Client: My target is pyridoxamine 5'-phosphate oxidase from Geodermatophilaceae: MTPAEGERRVDVLDEAECRALLAASSLARVAFTEGAMPAIQPASFGMSGNDLVISSGLDSGMVAGSRGAVLAFEVDDYDVGARTGWSVTVIGPSRLISDPSRVTALDALGIAPWVPATTRCYIALHMTVVRGRRISSLEAIDSGRPPPYTDPAQDPRMPH

My starting design is a 68-residue minibinder: HKIDFSKYPFVDELESTFRFFIRIFEEFLRYAREHGDVPEKFVRRAKRNLEAYKRVFKEYLEWRRENS

This is the structural model for those sequences.
């Protein structure tokens, strides 16, 4: 059944496309634990190999919650009016990088901190579980956009 | 150690947040069991985190019933 706001299609993104979207992005939402309670904060990031390198400060709750912990990480780009776009979620182990020489090496990624920090550090998040989805509009298809993958083999039901 | 849930903003929304975080750790642990390539230290840490969230979530649900 088509939603009242027009027809939409959900596609599951493969890992290569998820990685390409992450590589073209610079701001994420990080989900972490703070004092046994869940917390979510925005953070700037870059990529280095199979790691997401998240900019932070040593005094942050994100650093306190990330010391050897599994984190969730999310990037998206939605058009609110059209209700279309994509999202990528990453779940994996993390580690703190605070050694001055390693911090200086990672500064070469050019990650602009989202919040100023007195003592810069990075959180490296290994991309263990990578999931992505794209929401497209049939109206955009009629305007010359690439057609969605609507063949019988694709299941539009996404429990994400 | 007791958490004072009455001090948490939007305390009625915590159920969905706890359920989401529990699902994250369960998904990671499922991946680790199926693929076998995750270092054991991270598996142990994720198990501890999952157990802690389940315990705190149970405490939250009991608190909510007593204070609703």
């Amino acid at each position: 059944m088509t939603p009242a706001e027009g027809e939409r299609r959900v596609d599951v993104l493969d890992e290569a496309e998820c990685r390409a979207l992450l590589a073209a992005s610079s701001l994420a939402r990080v989900a972490f634990t703070e004092g046994a309670m869940p917390a979510i904060q925005p953070a700037s990031f870059g990529m280095s190999g199979n790691d997401l390198v998240i900019s932070s400060g040593l005094d942050s709750g994100m650093v306190a919650g990330s010391r050897g912990a599994v984190l969730a990480f999310e990037v998206d780009d939605y058009d609110v009016g059209a209700r279309t776009g994509w999202s990528v979620t990453v779940i994996g182990p993390s580690r703190l990088i605070s050694d001055p020489s390693r911090v200086t090496a990672l500064d070469a990624l050019g990650i602009a901190p989202w919040v100023p920090a007195t003592t810069r550090c990075y959180i490296a998040l290994h991309m263990t579980v990578v999931r992505g989805r794209r929401i497209s509009s049939l109206e955009a298809i009629d305007s010359g956009r690439p057609p969605p993958y609507t063949d019988p083999a694709q299941d539009p039901r996404m429990p994400h | 150690h007791k958490i004072d849930f009455s001090k948490y903003p939007f305390v009625d929304e915590l159920e969905s947040t706890f359920r989401f975080f529990i699902r994250i750790f369960e998904e990671f642990l499922r991946y680790a069991r199926e693929h076998g390539d995750v270092p054991e230290k991270f598996v142990r840490r994720a198990k501890r985190n999952l157990e802690a969230y389940k315990r705190v979530f149970k405490e939250y649900l009991e608190w909510r019933r007593e204070n609703s």

How does it sit on the target?

Consultant: All structures and binding effects here are computed, not measured. The binder lays helix 1 across the target's strands. At one end, binder Phe5 and Tyr8, in a loop, join Leu14 and Phe18 around target Met37, while binder Thr17 and Phe21 meet target Pro38. Further along, binder Ile24, Phe25 and Phe28 cover a hydrophobic patch formed by target Val70, Ala72 and Ile91, and binder Glu27 makes a salt bridge with target Arg131. From helix 2, Phe42 rests on target Pro93, Arg45 hydrogen-bonds to the backbone of target Arg67, and Tyr53 hydrogen-bonds to target Thr33.

Each round compares a change with the parent sequence, meaning the best design so far.

Client: Would ordering F28H give me a better binder than I have now?

Consultant: No, a roughly equivalent binder is predicted. Binder Phe28 lies against target Val70, Ile91 and Thr128. Histidine keeps Ile91, hydrogen-bonds to the side chain and backbone of target Thr89, and reaches target Val90, Val129 and Arg131. The binder shifts, however, and its Ile24 loses its packing. The gains may offset the losses, and the parent sequence stays.

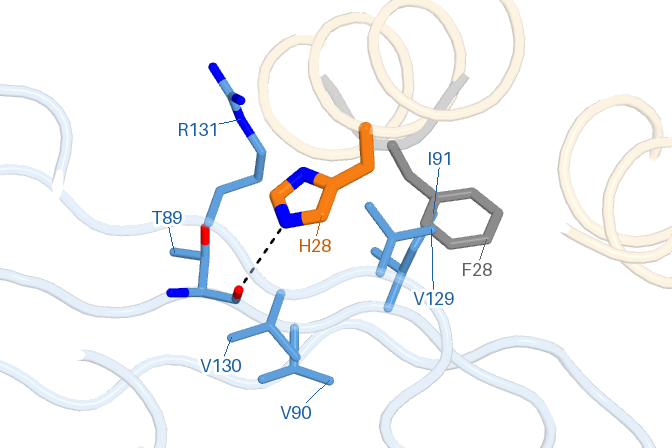
F28H near target Thr89, Ile91 and Arg131, with the old binder laid onto the new pose, the old side chain gray, the new one orange and target residues blue. Only one of the repeated predictions is pictured each time, with dashes for its possible hydrogen bonds; the discussion ignores those that don't recur across predictions.

Client: Does the Y31Q variant bind less or more avidly than the parent sequence?

Consultant: Less avidly, by prediction. Binder Tyr31, on helix 1, leans on target Thr128 and Val129. The variant cannot be placed reliably, but glutamine presumably lacks the broad face that a ring offers these strand residues.

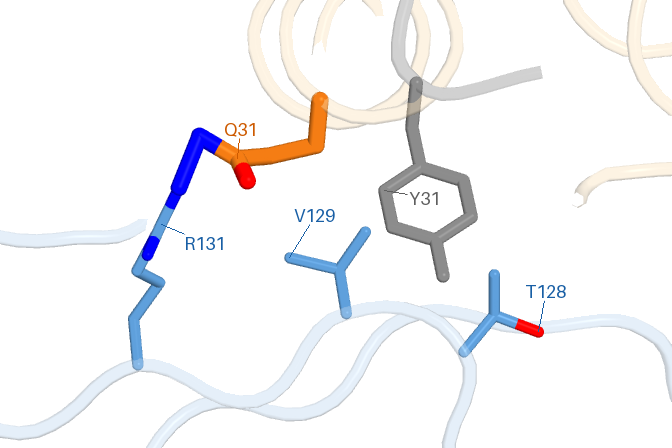
Y31Q beside target Thr128, Val129 and Arg131.

Client: Would one anticipate F5D to bind less well?

Consultant: Yes, weaker binding is predicted. Binder Phe5 helps enclose target Met37. Where aspartate would sit is uncertain, though a short, charged side chain is probably a poor partner for nonpolar methionine.

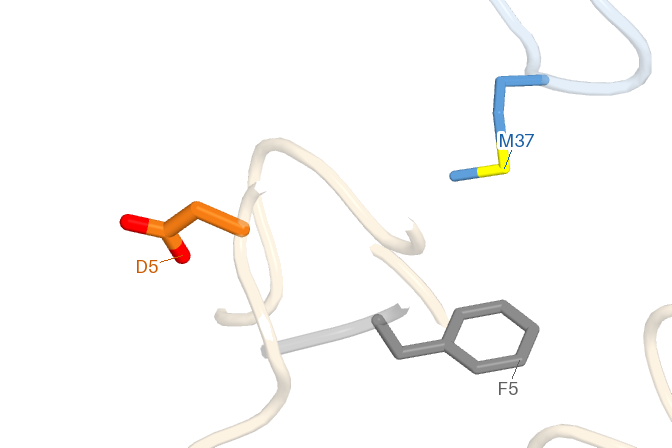
F5D near target Met37, with the variant laid onto the earlier pose.

Client: Could F42L cost the binder some of its grip?

Consultant: Yes, the modelled grip loosens. Binder Phe42 covers target Pro93, and aromatic rings often pair well with proline. Leucine is hydrophobic but has no flat face, a possible explanation that the variant's uncertain placement leaves open.

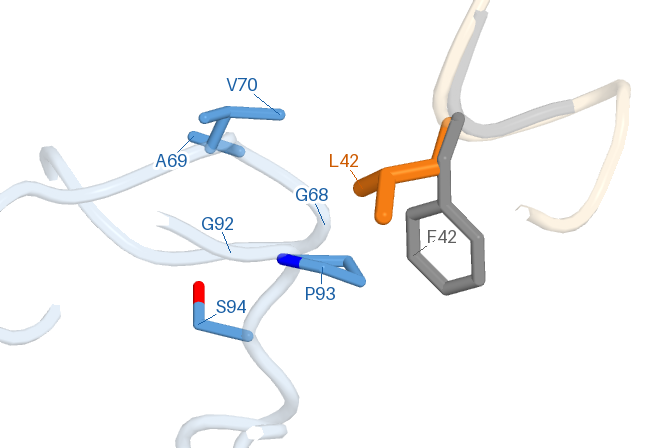
F42L near target Gly68, Val70 and Pro93, with the variant laid onto the earlier pose.

Client: Would the binder bind better or worse after F28V?

Consultant: Worse, according to the prediction. No dependable pose emerges, but valine may be too short to span target Val70, Ile91 and Thr128 as binder Phe28 does. Since histidine is tolerated, a ring's reach seems to matter more here than hydrophobicity alone.

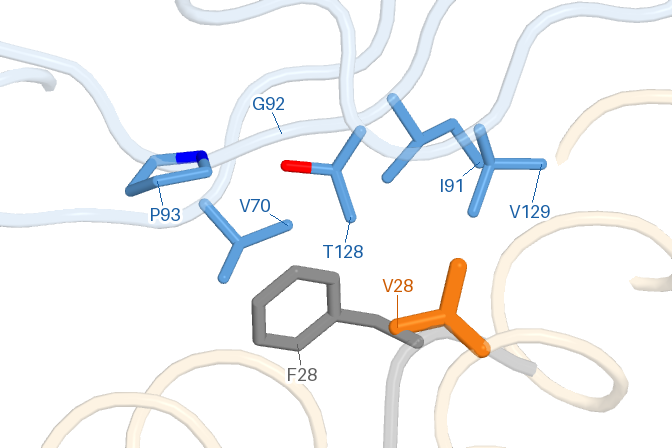
F28V among target Val70, Ile91 and Thr128.

Client: Would ordering E27Q give me a better binder?

Consultant: No, an equivalent one is expected. Binder Glu27 touches target Ile91 and pairs with target Arg131. Glutamine keeps the shape without the charge, so the salt bridge may contribute little, though the new contacts are unresolved. The starting design remains the parent sequence.

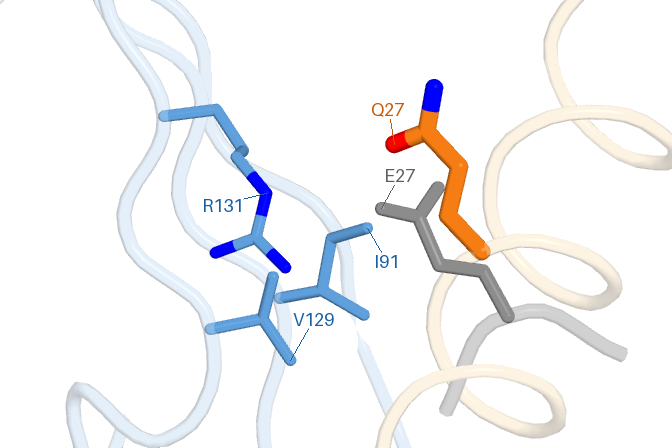
E27Q beside target Ile91, Val129 and Arg131.

Client: Can you tell me whether F20Y binds less or more avidly?

Consultant: More avidly, as computed. Binder Phe20, on helix 1, has no consistent contact with the target. Tyrosine just grazes target Ala31 and Ala72, and binder Glu27 now packs against target Arg131 as well. The added hydroxyl may extend the edge of the interface, although such light contact only partly explains the gain. F20Y is carried forward.

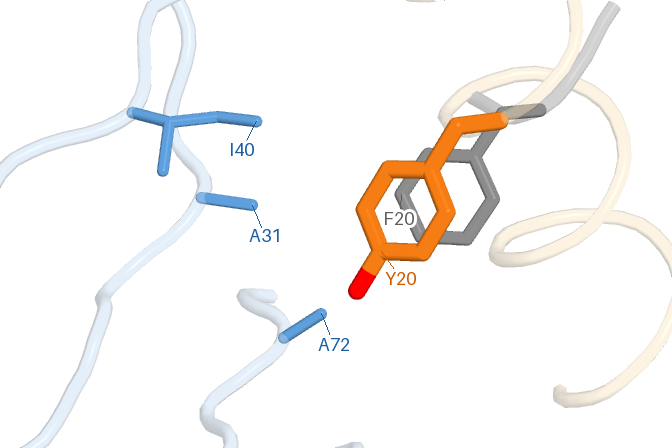
F20Y near target Ala31, Ile40 and Ala72.

Client: Should I anticipate T17E to bind less well than this new parent sequence?

Consultant: Yes, far weaker binding is predicted. Binder Thr17 sits against target Pro38. The variant has no trustworthy placement, but a longer, charged side chain plausibly fits badly on this largely nonpolar stretch of strand.

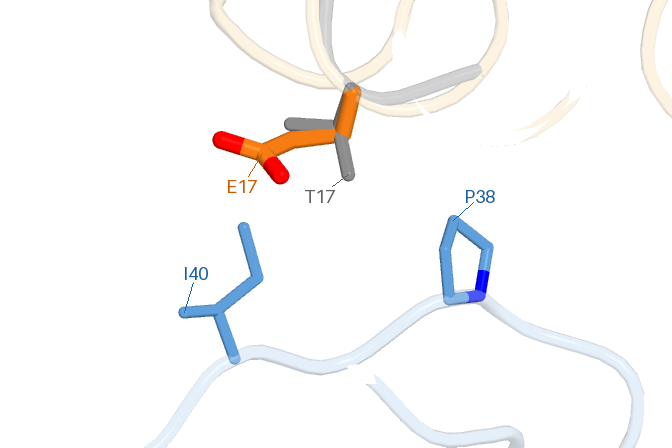
T17E near target Pro38 and Ile40, with the variant laid onto the earlier pose.

Client: Could F21Y cost the binder some grip?

Consultant: Yes, the predicted grip loosens greatly. Binder Phe21 is surrounded by target Ala31, Phe32, Pro38, Ala39 and Ile40. Tyrosine's position is unclear, but I infer that the site has little room for a hydroxyl, or no partner to compensate for burying it.

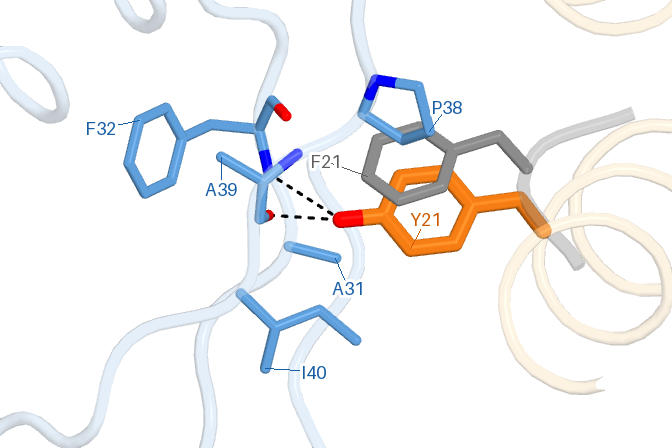
F21Y among target Ala31, Phe32, Pro38, Ala39 and Ile40.

Client: Would binding be better or worse after F42M?

Consultant: Far worse, in the prediction. The ring of binder Phe42 is again removed from target Pro93, and no reliable arrangement results. Like leucine, flexible methionine seems unable to replace it simply by being hydrophobic.

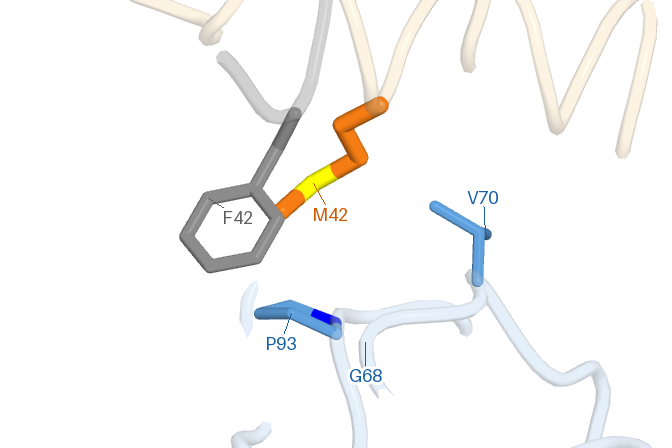
F42M beside target Gly68, Val70 and Pro93.

Client: Would ordering I24A get me a better binder?

Consultant: No, a worse one is expected. Binder Ile24 bridges target Ala72 and Ile91, whereas alanine reaches only Ile91. The pose shifts: binder Thr17 trades target Pro38 for Ile40, binder Phe21 picks up target Arg29 and Ala72, and binder Leu14 and Phe18 leave target Met37. Isoleucine's bulk may keep the helix aligned on the strands.

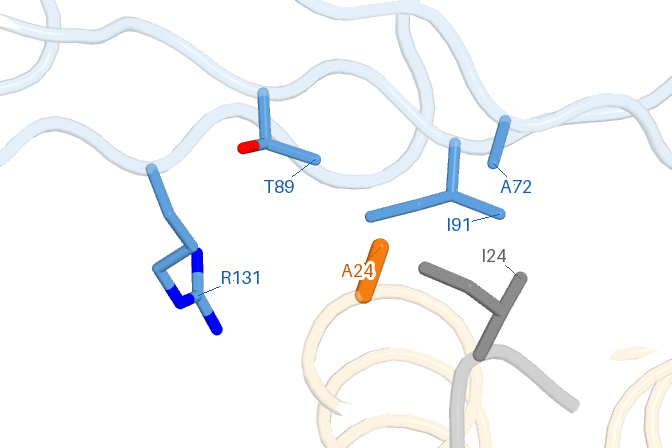
I24A near target Ala72, Thr89 and Ile91.

Client: Does Y8D bind less or more avidly than the parent sequence?

Consultant: Much less avidly, by prediction. Binder Tyr8 belongs to the cluster around target Met37. The new geometry is undetermined, but as at binder position 5, aspartate probably replaces useful cover with an unwelcome charge.

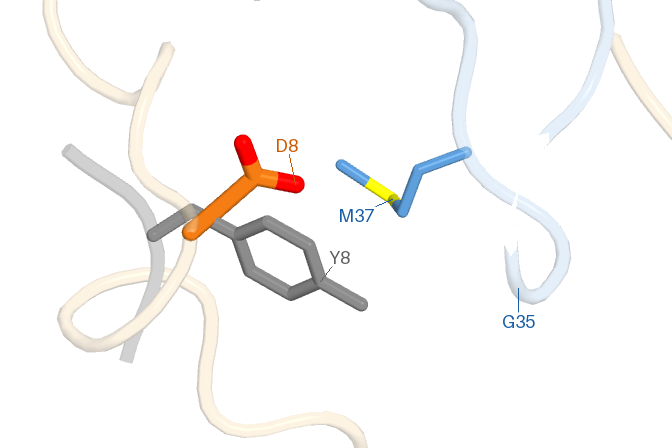
Y8D near target Gly35 and Met37, with the variant laid onto the earlier pose.

Client: Would one anticipate weaker binding from F25Y?

Consultant: Yes, weaker binding is expected. Binder Phe25 contacts target Val70. Tyrosine keeps that contact and adds a hydrogen bond to the same residue's backbone. That bond may not repay the cost of stripping water from the hydroxyl.

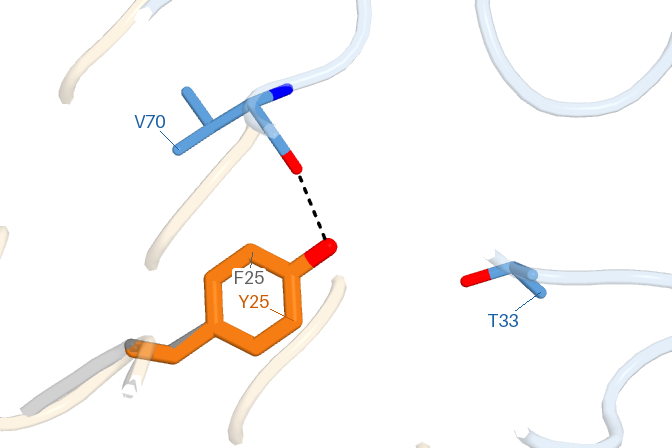
F25Y beside target Thr33 and Val70.

Client: Could F42D cost some grip on the target?

Consultant: Yes, the computed grip loosens. Aspartate still touches target Pro93, as binder Phe42 does, so contact alone seems insufficient without the ring. The contacts do not explain why methionine fares even worse.

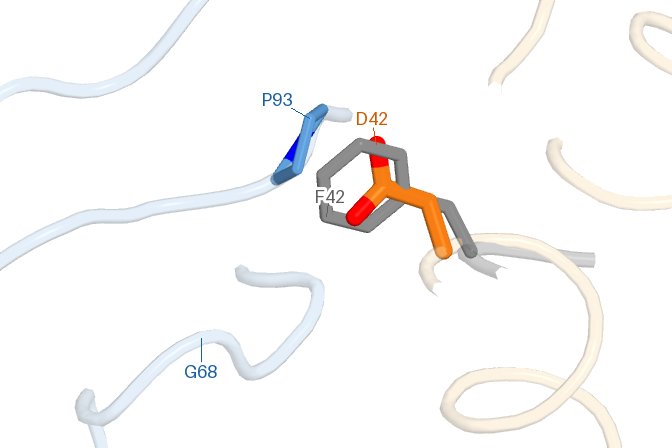
F42D beside target Gly68 and Pro93.

Client: Would the binder do better or worse after Y8F?

Consultant: Worse, as modelled. Phenylalanine lies against target Met37 just as binder Tyr8 does. The hydroxyl apparently matters, but the contacts do not show why.

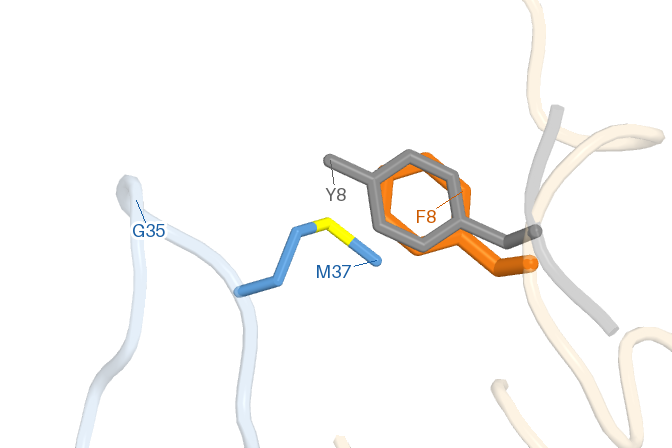
Y8F near target Gly35 and Met37.

Client: Would ordering Y8L give me a better binder?

Consultant: No, a worse binder is predicted. Leucine only brushes target Met37, where binder Tyr8 makes fuller contact, so it probably lacks the reach. Tyrosine stays in the parent sequence.

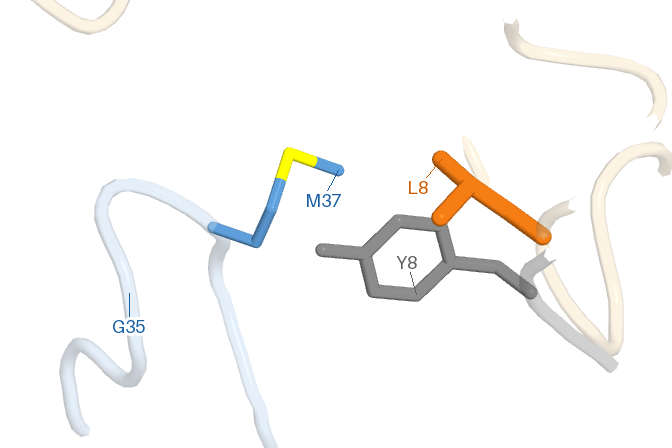
Y8L near target Gly35 and Met37.

Client: With Tyr20 now in the binder, does Y31Q bind less or more avidly?

Consultant: Far less avidly, the prediction says. Binder Tyr31 still rests on target Thr128 and Val129, and the glutamine variant again cannot be positioned with confidence. A loss in both backgrounds supports the inference that this end of the helix benefits from the ring.

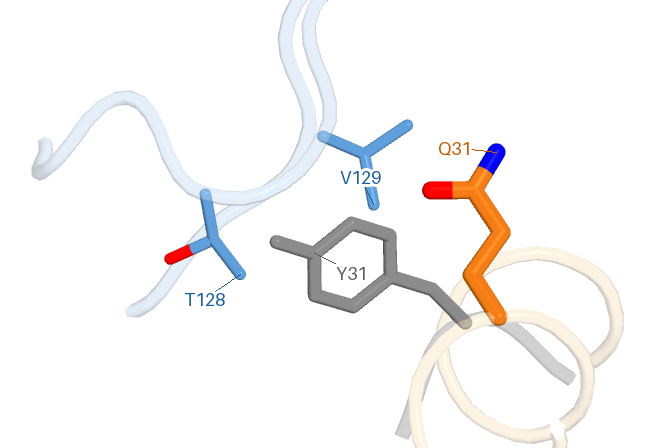
Y31Q near target Thr128 and Val129, with the variant laid onto the earlier pose.

Client: Would one anticipate F21M to bind less well?

Consultant: No, better binding is predicted. Binder Phe21 touches target Ala31, Phe32 and Pro38 through Ile40. Methionine keeps only Ala31 and Phe32, but neighbouring binder Tyr20 settles onto target Ala72. A slimmer, flexible side chain may relieve crowding, which would also fit the large loss with tyrosine here. F21M joins F20Y in the parent sequence.

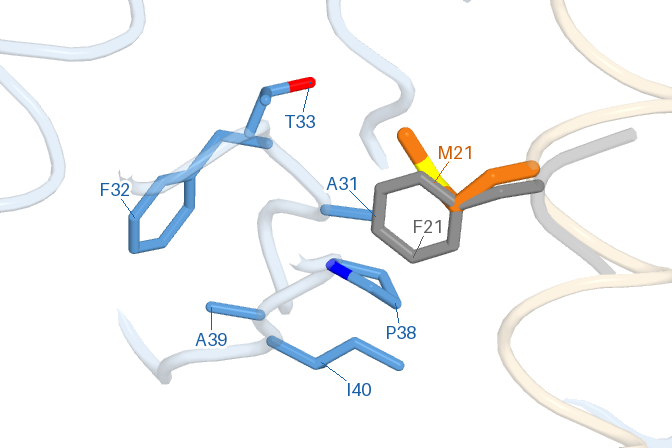
F21M among target Ala31, Phe32, Thr33 and Pro38.

Client: Could Y53T cost the binder some of its grip?

Consultant: No, the predicted grip tightens. Binder Tyr53 hydrogen-bonds to target Thr33 and lies against it and Pro38, while threonine only skims target Thr33 and Ala36. Meanwhile, binder Met21 and Phe25 gain contact with target Thr33, and binder Thr17 with target Ala39. Removing bulk from helix 2 may let helix 1 sit closer. Y53T is kept.

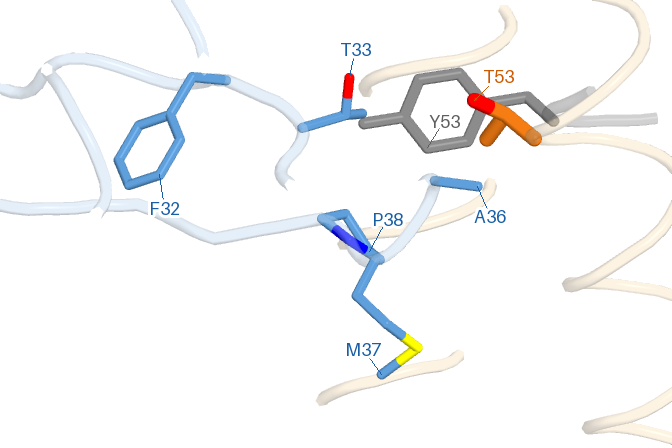
Y53T near target Thr33, Ala36 and Pro38.

Client: Which design comes out best overall?

Consultant: F20Y+F21M+Y53T, which has a confidently modelled interface and is predicted to bind far better than the start: HKIDFSKYPFVDELESTFRYMIRIFEEFLRYAREHGDVPEKFVRRAKRNLEATKRVFKEYLEWRRENS

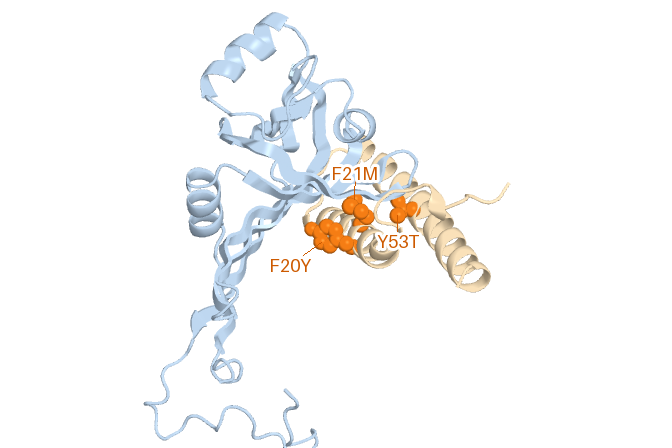
The whole final complex, with the target pale blue, the binder pale orange and the side chains of F20Y+F21M+Y53T as orange spheres.

Client: What does this target want from a binder?

Consultant: The predictions favor a mostly nonpolar face fitted closely to its strands. Around target Met37, they favor binder Phe5 and specifically tyrosine at position 8. Along helix 1, they favor small, uncharged Thr17 on target Pro38, Tyr20 by target Ala31 and Ala72, flexible Met21 by target Phe32, and hydrophobic Ile24 and Phe25 over target Ile91 and Val70. Rings are preferred at binder position 28, where histidine also serves, at 31 against target Thr128 and Val129, and at 42 against target Pro93. Binder position 53 does better with compact threonine than with tyrosine, and the charge at 27 appears dispensable. Binder Leu14, Phe18, Arg45 and Val56 also contact the target, but no change tests them.

The predictions disfavor acidic side chains at binder positions 5, 8, 17 and 42, alanine at 24, losing the rings at 28, 31 and 42, and adding a ring hydroxyl at 21 or 25. On this surface, they appear to reward close fit more than extra hydrogen bonds.